The target is a SnoaL-like domain-containing protein from Xanthomonas.

Target sequence: MSLALPHAIACFFAASNAGDATVLLPHLADDAVVHDEHRQHRGVAAIAAWLAQTQASTPYRAVPLGVHTQGEQVHVTAQVSGDFPLSPLQLEHVFQLVGGKIAALEIH

The binder is a nanobody, with the starting sequence: QLQLVESGGGLVQAGGSMRLSCAASRNVSKFALGWHRQAPGKQRELVAKINRDKWDYADSVKGRFTISRDNTKNTVYLQMNSLKVEDTAVYYCAALRGGLQLYYWGQGTQVTVSS

Here is the predicted structure of the unmutated complex.
């Protein structure tokens, strides 16, 4: 079975795996935020830097396995593998979409 | 910042049991938690992990080791039974959450299994 992701989210995983936010940028809300532990990466430039730095420091590959929508949130379970402790892991990506663009992301 | 402190290691005879503890400096209920080990002259290898509601173990320890967590104490445990000499290693606690820039290792605790 193929996984049907909203377009902005498919672009996120493509950009994440590439370590290059280029394809993702038009799909981010102007004030989009990524919540990463106790840190927030707010805005297009910060999110682009976060994607590139994460891949550079910890090469990884994320493969979406499942998706379900709960209100305005889209939950994507992805298997993430790479050079980090406890790999591979299934991580839950919770996206908030507004007008088809990513407004918020939290990874669990 | 998260600190992980392992305890419970030491010397044990083959066939014996030992429990390792890893205390986290703050709430880890949303973290993946687990244990790696590094035997002399070998690469660090995964031993056991808890991620959400899924447990996983290296084949070499299945049926002998049990990982568990106590979120009220911010602690993860590794119960090691039927220990073998080849289980001798430094055991490291690990925690990970979020976008992979936020992972942590403990300092390690030595487990030595004598014949």
């Amino acid at each position: 079975m193929s996984l049907a992701l909203p377009h902005a989210i498919a672009c996120f995983f493509a950009a994440s795996n590439a370590g290059d936010a280029t394809v993702l940028l038009p799909h981010l809300a102007d004030d989009a935020v990524v919540h990463d532990e106790h840190r927030q990466h707010r805005g297009v430039a910060a999110i682009a830097a976060w994607l590139a730095q994460t891949q550079a420091s910890t090469p990884y590959r994320a493969v979406p396995l499942g998706v379900h929508t709960q209100g305005e949130q889209v939950h994507v379970t992805a298997q993430v593998s790479g050079d980090f402790p406890l790999s591979p892991l299934q991580l839950e990506h919770v996206f908030q979409l507004v007008g088809g663009k990513i407004a918020a992301l939290e990874i669990h | 910042q998260l600190q992980l402190v392992e305890s419970g290691g030491g010397l044990v005879q083959a066939g014996g049991s030992m429990r390792l503890s890893c205390a986290a400096s703050r709430n880890v209920s949303k973290f993946a938690l687990g244990w790696h080990r590094q035997a002399p002259g070998k690469q660090r290898e995964l031993v056991a992990k808890i991620n959400r509601d899924k447990w996983d173990y290296a084949d070499s320890v299945k049926g002998r080791f049990t990982i568990s967590r106590d979120n009220t104490k911010n602690t993860v445990y590794l119960q090691m039974n039927s220990l073998k000499v080849e289980d001798t290693a430094v055991y490291y606690c690990a925690a990970l959450r979020g976008g992979l820039q936020l992972y942590y290792w403990g300092q390690g605790t030595q487990v030595t299994v004598s014949s």

The site on the target includes a largely hydrophobic stretch from Phe84 to Leu91, the acidic pair Asp36 and Glu37, a helix carrying Trp50 and Thr54, and the strand ending in Ile107 and His108. The structures and binding effects described here are a prediction model's plausible guesses, and none has been measured. Each mutant is made from the running best, initially the starting nanobody, and all mutations are in the binder.

Predicted binding, given Lys30 to Gln and Ala94 to Met, drops. Met94, at the base of CDR3, lies against target Pro85 and Leu86 as alanine does, but the binder's framework residues His36 and Leu46 lose their hold on Leu86. The larger side chain may crowd this loop, although Gln30 in CDR1, which grazes target His108, could also contribute.

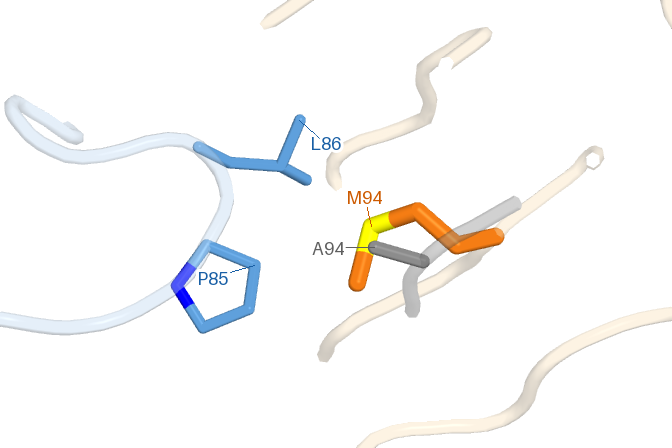
Ala94 to Met beside target Pro85 and Leu86, with the old side chain gray, the new one orange and target residues blue. These views use one predicted model apiece and draw its polar contacts as dashes; the description keeps to bonds found in a majority of the models.

Relative to the running best, Lys49 to Gly with Tyr103 to Ile makes the modelled interaction much weaker. Lys49 in CDR2 hydrogen-bonds to the backbone of target Leu86 and Pro88, whereas glycine makes no lasting contact. In CDR3, Ile103 keeps target Pro85 but loses Phe84, so both mutations remove contacts with the same loop.

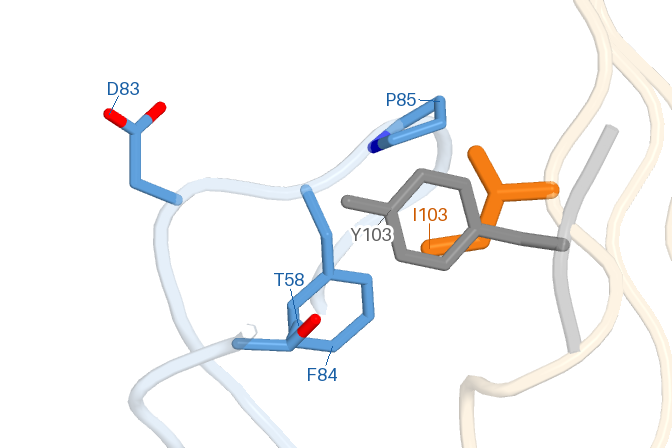
Tyr103 to Ile near target Phe84 and Pro85.

Lys49 to Val, Arg52 to Lys and Gly98 to Ile together make predicted binding little different. Val49 gives up the backbone hydrogen bonds but still rests on target Leu86, while Lys52 in CDR2 trades target Glu92 for His108. Ile98 in CDR3 adds packing against target Leu91, Ile107 and His108, which may offset the losses.

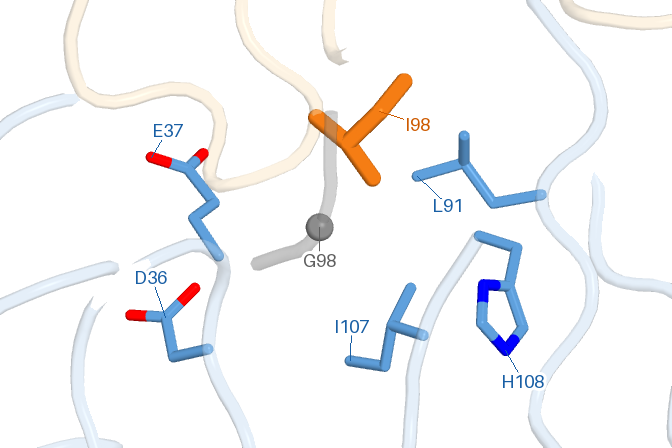
Gly98 to Ile near target Leu91, Ile107 and His108.

With Phe31 to Tyr and Gln101 to Thr in place, computed binding is about the same as for the running best. Position 31 in CDR1 loosens its contact with target Glu37. In CDR3, the glutamine's hydrogen bonds to target Trp50 and Thr54 disappear, and the shorter threonine only brushes target Asp36, suggesting that those bonds are dispensable.

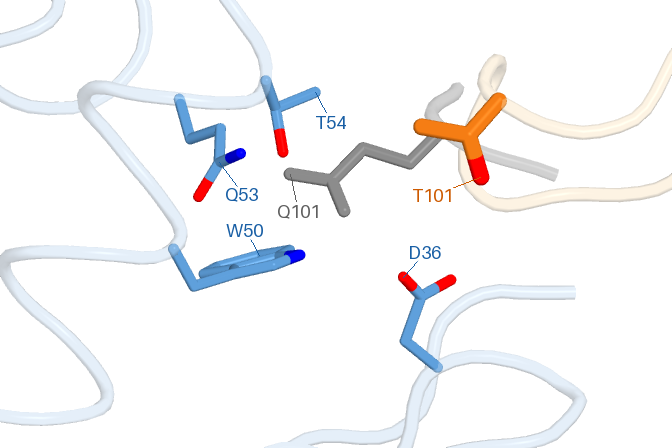
Gln101 to Thr with target Asp36, Trp50 and Thr54.

Gly98 to Tyr with Leu100 to Phe: no real change in predicted binding. Leu100 in CDR3 sits among target Tyr60, Val80 and Phe84, and the larger ring also reaches Thr54, Thr58 and Leu91. Tyr98 merely skims target Glu37. Losses elsewhere, including the backbone hydrogen bond from binder Gly99 to target Asp36, may cancel the extra packing.

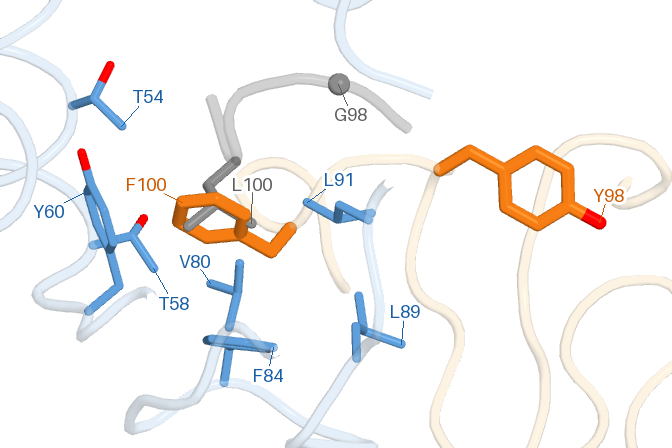
Leu100 to Phe and Gly98 to Tyr with target Tyr60, Val80, Phe84 and Leu91.

The Arg52 to Gln and Gln101 to Thr substitutions are together roughly neutral for predicted affinity. Gln52 leaves target Glu92 and scarcely reaches His108. Thr101 stays against target Thr54 and hydrogen-bonds to Asp36, plausibly a fair exchange for the glutamine's bonds to the helix.

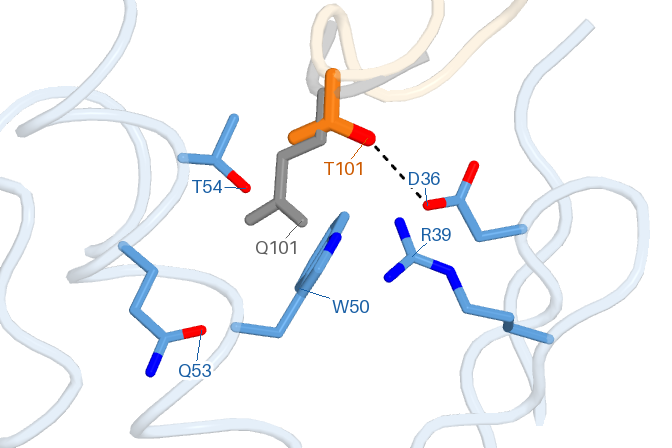
Gln101 to Thr among target Asp36, Arg39, Trp50 and Thr54.

Modelled binding, given Arg26 to Asn, Leu96 to Ile and Tyr103 to Ile, stays about level. The salt bridge from Arg26 in CDR1 to target Glu37 is lost, but binder Arg97 forms one instead. Ile96 in CDR3 adds target Leu86 to its contacts with Phe84 and Leu89. Ile103 again loses Phe84, which hints that Gly49 matters in the earlier large drop, though neither mutation is tried alone.

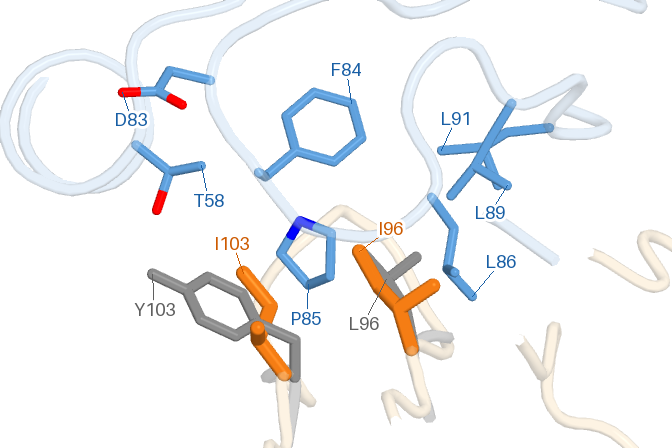
Leu96 to Ile and Tyr103 to Ile along target Phe84, Pro85, Leu86 and Leu89.

Relative to the running best, Ala94 to Ser, Leu100 to Met and Leu102 to Lys make the predicted interaction weaker. Met100 keeps the leucine's partners, and Lys102 swaps packing on target Asp36 and Glu37 for a backbone hydrogen bond to Glu37. Polar Ser94 nearly lets go of target Pro85 and Leu86. As with Met94, binder His36 loses its hydrogen bond to Leu86 and binder Leu46 its packing, so alanine may fit this spot best.

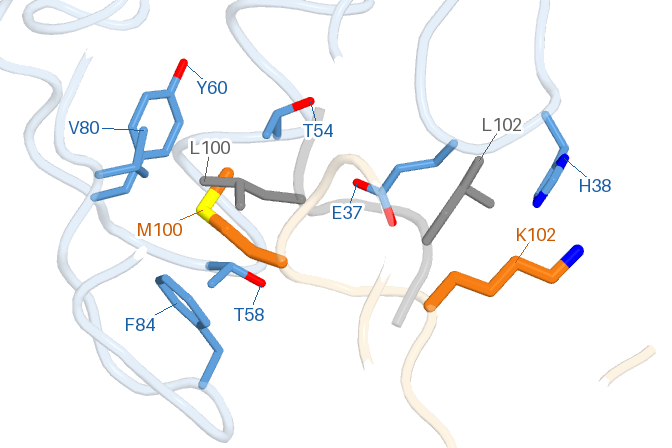
Leu100 to Met and Leu102 to Lys with target Glu37, Tyr60, Val80 and Phe84.

Ala32 to Val with Gly99 to Thr makes predicted binding stronger, and this mutant becomes the running best. Val32 in CDR1 touches target Leu86 as well as Leu89. Where glycine offers only a backbone hydrogen bond to target Asp36, Thr99 both bonds to it and packs against it and target Trp50. Both small, branched side chains probably fill spare room, but their contributions cannot be separated.

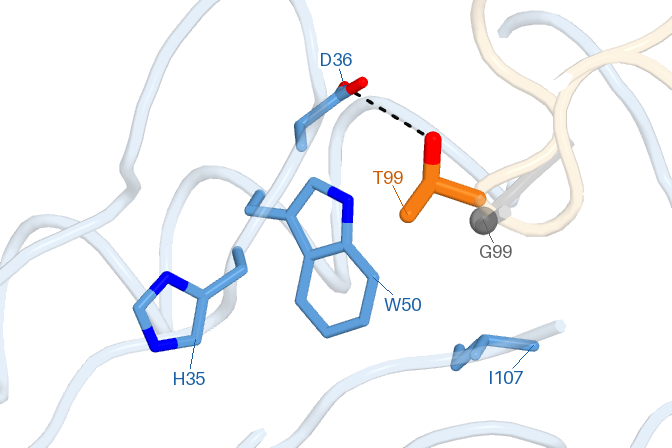
Gly99 to Thr beside target Asp36 and Trp50.

With Phe31 to Tyr and Gly98 to Pro in place, binding is expected to be stronger than for the running best, and both are carried forward. Tyr31 firms up a marginal contact with target Glu37. Pro98 settles against target Leu91, Ile107 and His108, a surface glycine hardly uses, and may also stiffen CDR3.

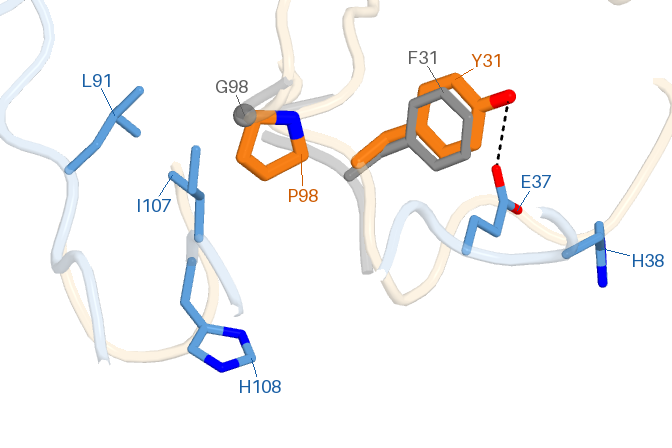
Gly98 to Pro and Phe31 to Tyr with target Glu37, Leu91, Ile107 and His108.

Arg52 to Ser, Thr99 to Lys and Gln101 to Met: a much worse predicted binder, in a shifted pose. Ser52 loses the hydrogen bond that arginine now makes to target His108. Lys99 leaves target Asp36 and Trp50 for Glu37, and Met101 moves from the target helix to Thr58 and Phe84. A long lysine may not fit where threonine does.

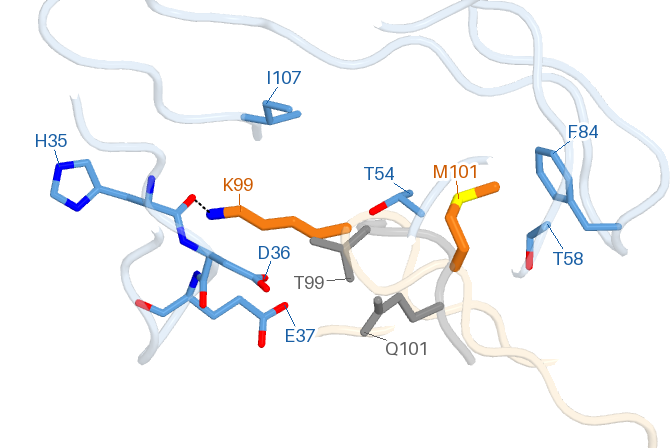
Gln101 to Met and Thr99 to Lys near target Asp36, Glu37, Thr58 and Phe84, with the old binder laid onto the new pose.

The Arg52 to Thr, Thr99 to Asn and Tyr103 to Ser substitutions sharply reduce computed affinity. Thr52 loses target His108, and Ser103 keeps target Pro85 but not Thr58 or Phe84. Asn99 preserves the hydrogen bond to target Asp36 without the threonine's packing. Lost packing at all three positions is a likely cause.

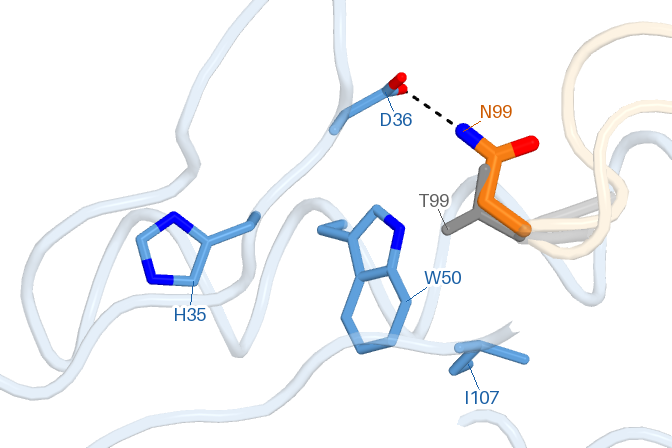
Thr99 to Asn beside target Asp36 and Trp50.

Predicted binding, given Asn51 to Leu, Lys54 to Arg and Gln101 to Thr, stays about level. In CDR2, Leu51 and Arg54 replace largely idle residues and engage target His108, but binder Arg52 loses its hydrogen bond there. Thr101 exchanges the target helix for Asp36. Gains and losses appear to balance.

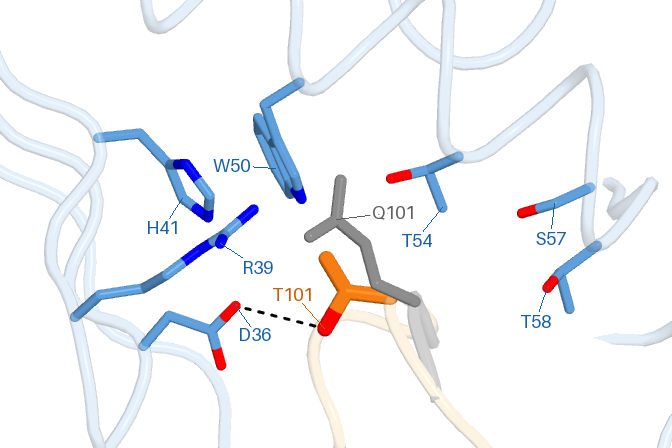
Gln101 to Thr with target Asp36, His41, Trp50 and Thr54.

Relative to the running best, Tyr31 to Trp, Leu33 to Phe and Leu96 to Pro make the predicted interaction far weaker. The binder cannot be placed reliably, so there are no new contacts to explain why. Proline might distort CDR3 where Leu96 meets target Phe84, Leu86 and Leu89, or the larger rings might disturb CDR1.

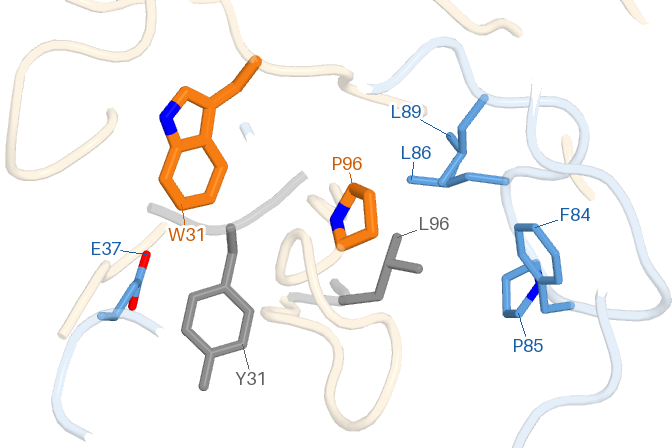
Leu96 to Pro and Tyr31 to Trp with target Glu37, Phe84, Leu86 and Leu89.

Leu96 to Val, Arg97 to Leu and Gln101 to Thr make modelled binding stronger, giving a new running best. Val96 keeps target Leu86 and trades Phe84 and Leu89 for Pro85. Leu97 gives up salt bridges to target Asp36 and Glu37 but still leans on Glu37, whose backbone gains a hydrogen bond from binder Lys30. Thr101 leaves the helix to bond with and pack against Asp36. The contacts do not clearly explain the gain, and Thr101 also appears in three neutral mutants.

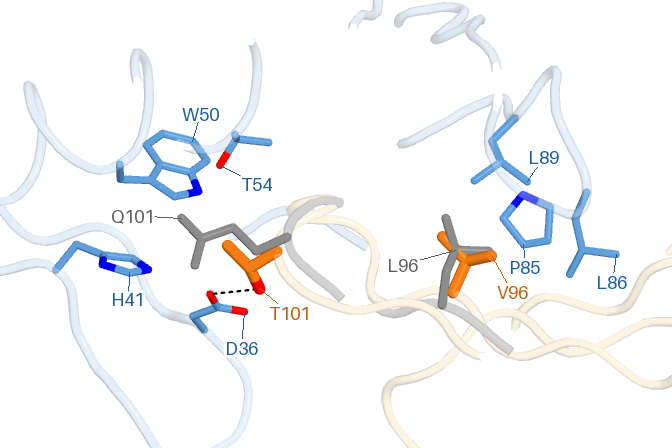
Gln101 to Thr and Leu96 to Val with target Asp36, Pro85 and Leu86.

With Arg52 to His and Leu102 to Lys in place, predicted binding is about the same as for the running best. His52 loses the hydrogen bond and most of the contact with target His108. Lys102 turns a faint contact with target Glu37 into a salt bridge, perhaps compensating.

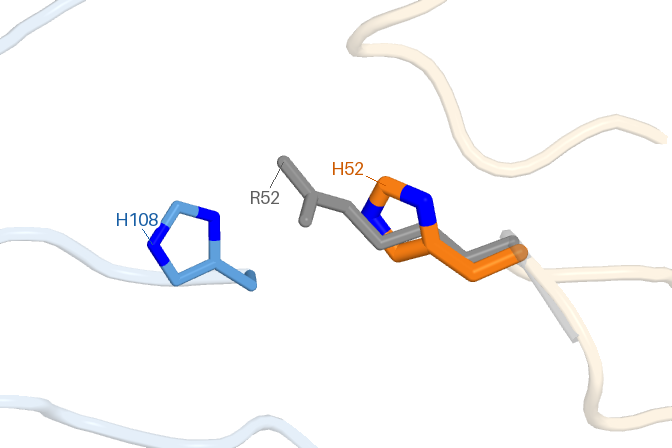
Arg52 to His beside target His108.

The best design overall carries Phe31 to Tyr, Ala32 to Val, Leu96 to Val, Arg97 to Leu, Gly98 to Pro, Gly99 to Thr and Gln101 to Thr. It is predicted to bind far better than the starting nanobody, with a confidently modelled interface.

Final sequence: QLQLVESGGGLVQAGGSMRLSCAASRNVSKYVLGWHRQAPGKQRELVAKINRDKWDYADSVKGRFTISRDNTKNTVYLQMNSLKVEDTAVYYCAAVLPTLTLYYWGQGTQVTVSS

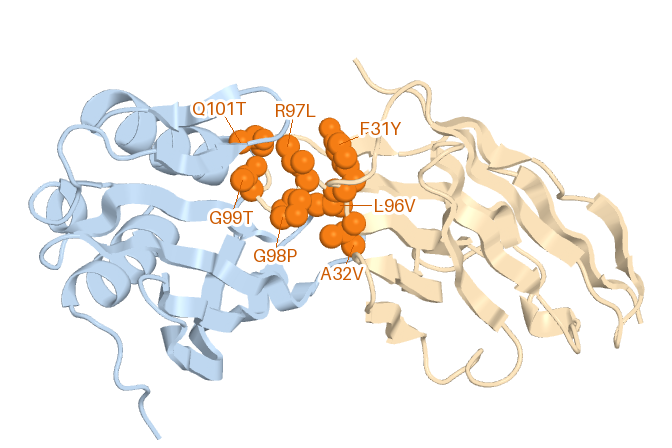
The final complex, with the target pale blue, the binder pale orange and side chains that differ from the start as orange spheres.

The predictions favor a binder that encloses the target's Phe84 to Leu89 stretch with compact hydrophobic side chains (Val32, Ala94 and Val96), supported by binder His36, Leu46, Tyr103 and Trp105 and by hydrogen bonds from Lys49 to the target backbone. In CDR3, they favor Pro98 against target Leu91, Ile107 and His108, a hydrophobic residue at 100 against target Tyr60 and Phe84, and threonines at 99 and 101 that both bond to and pack against target Asp36. Binder Tyr31 and Leu97 cover target Glu37, and binder Arg52 reaches target His108.

Extra bulk or an extra salt bridge does not reliably improve predicted binding. The changes to avoid, each seen only alongside other mutations, are methionine or serine at binder position 94, glycine at 49, serine or threonine at 52, lysine or asparagine at 99, serine at 103, and proline at 96 combined with larger rings at 31 and 33.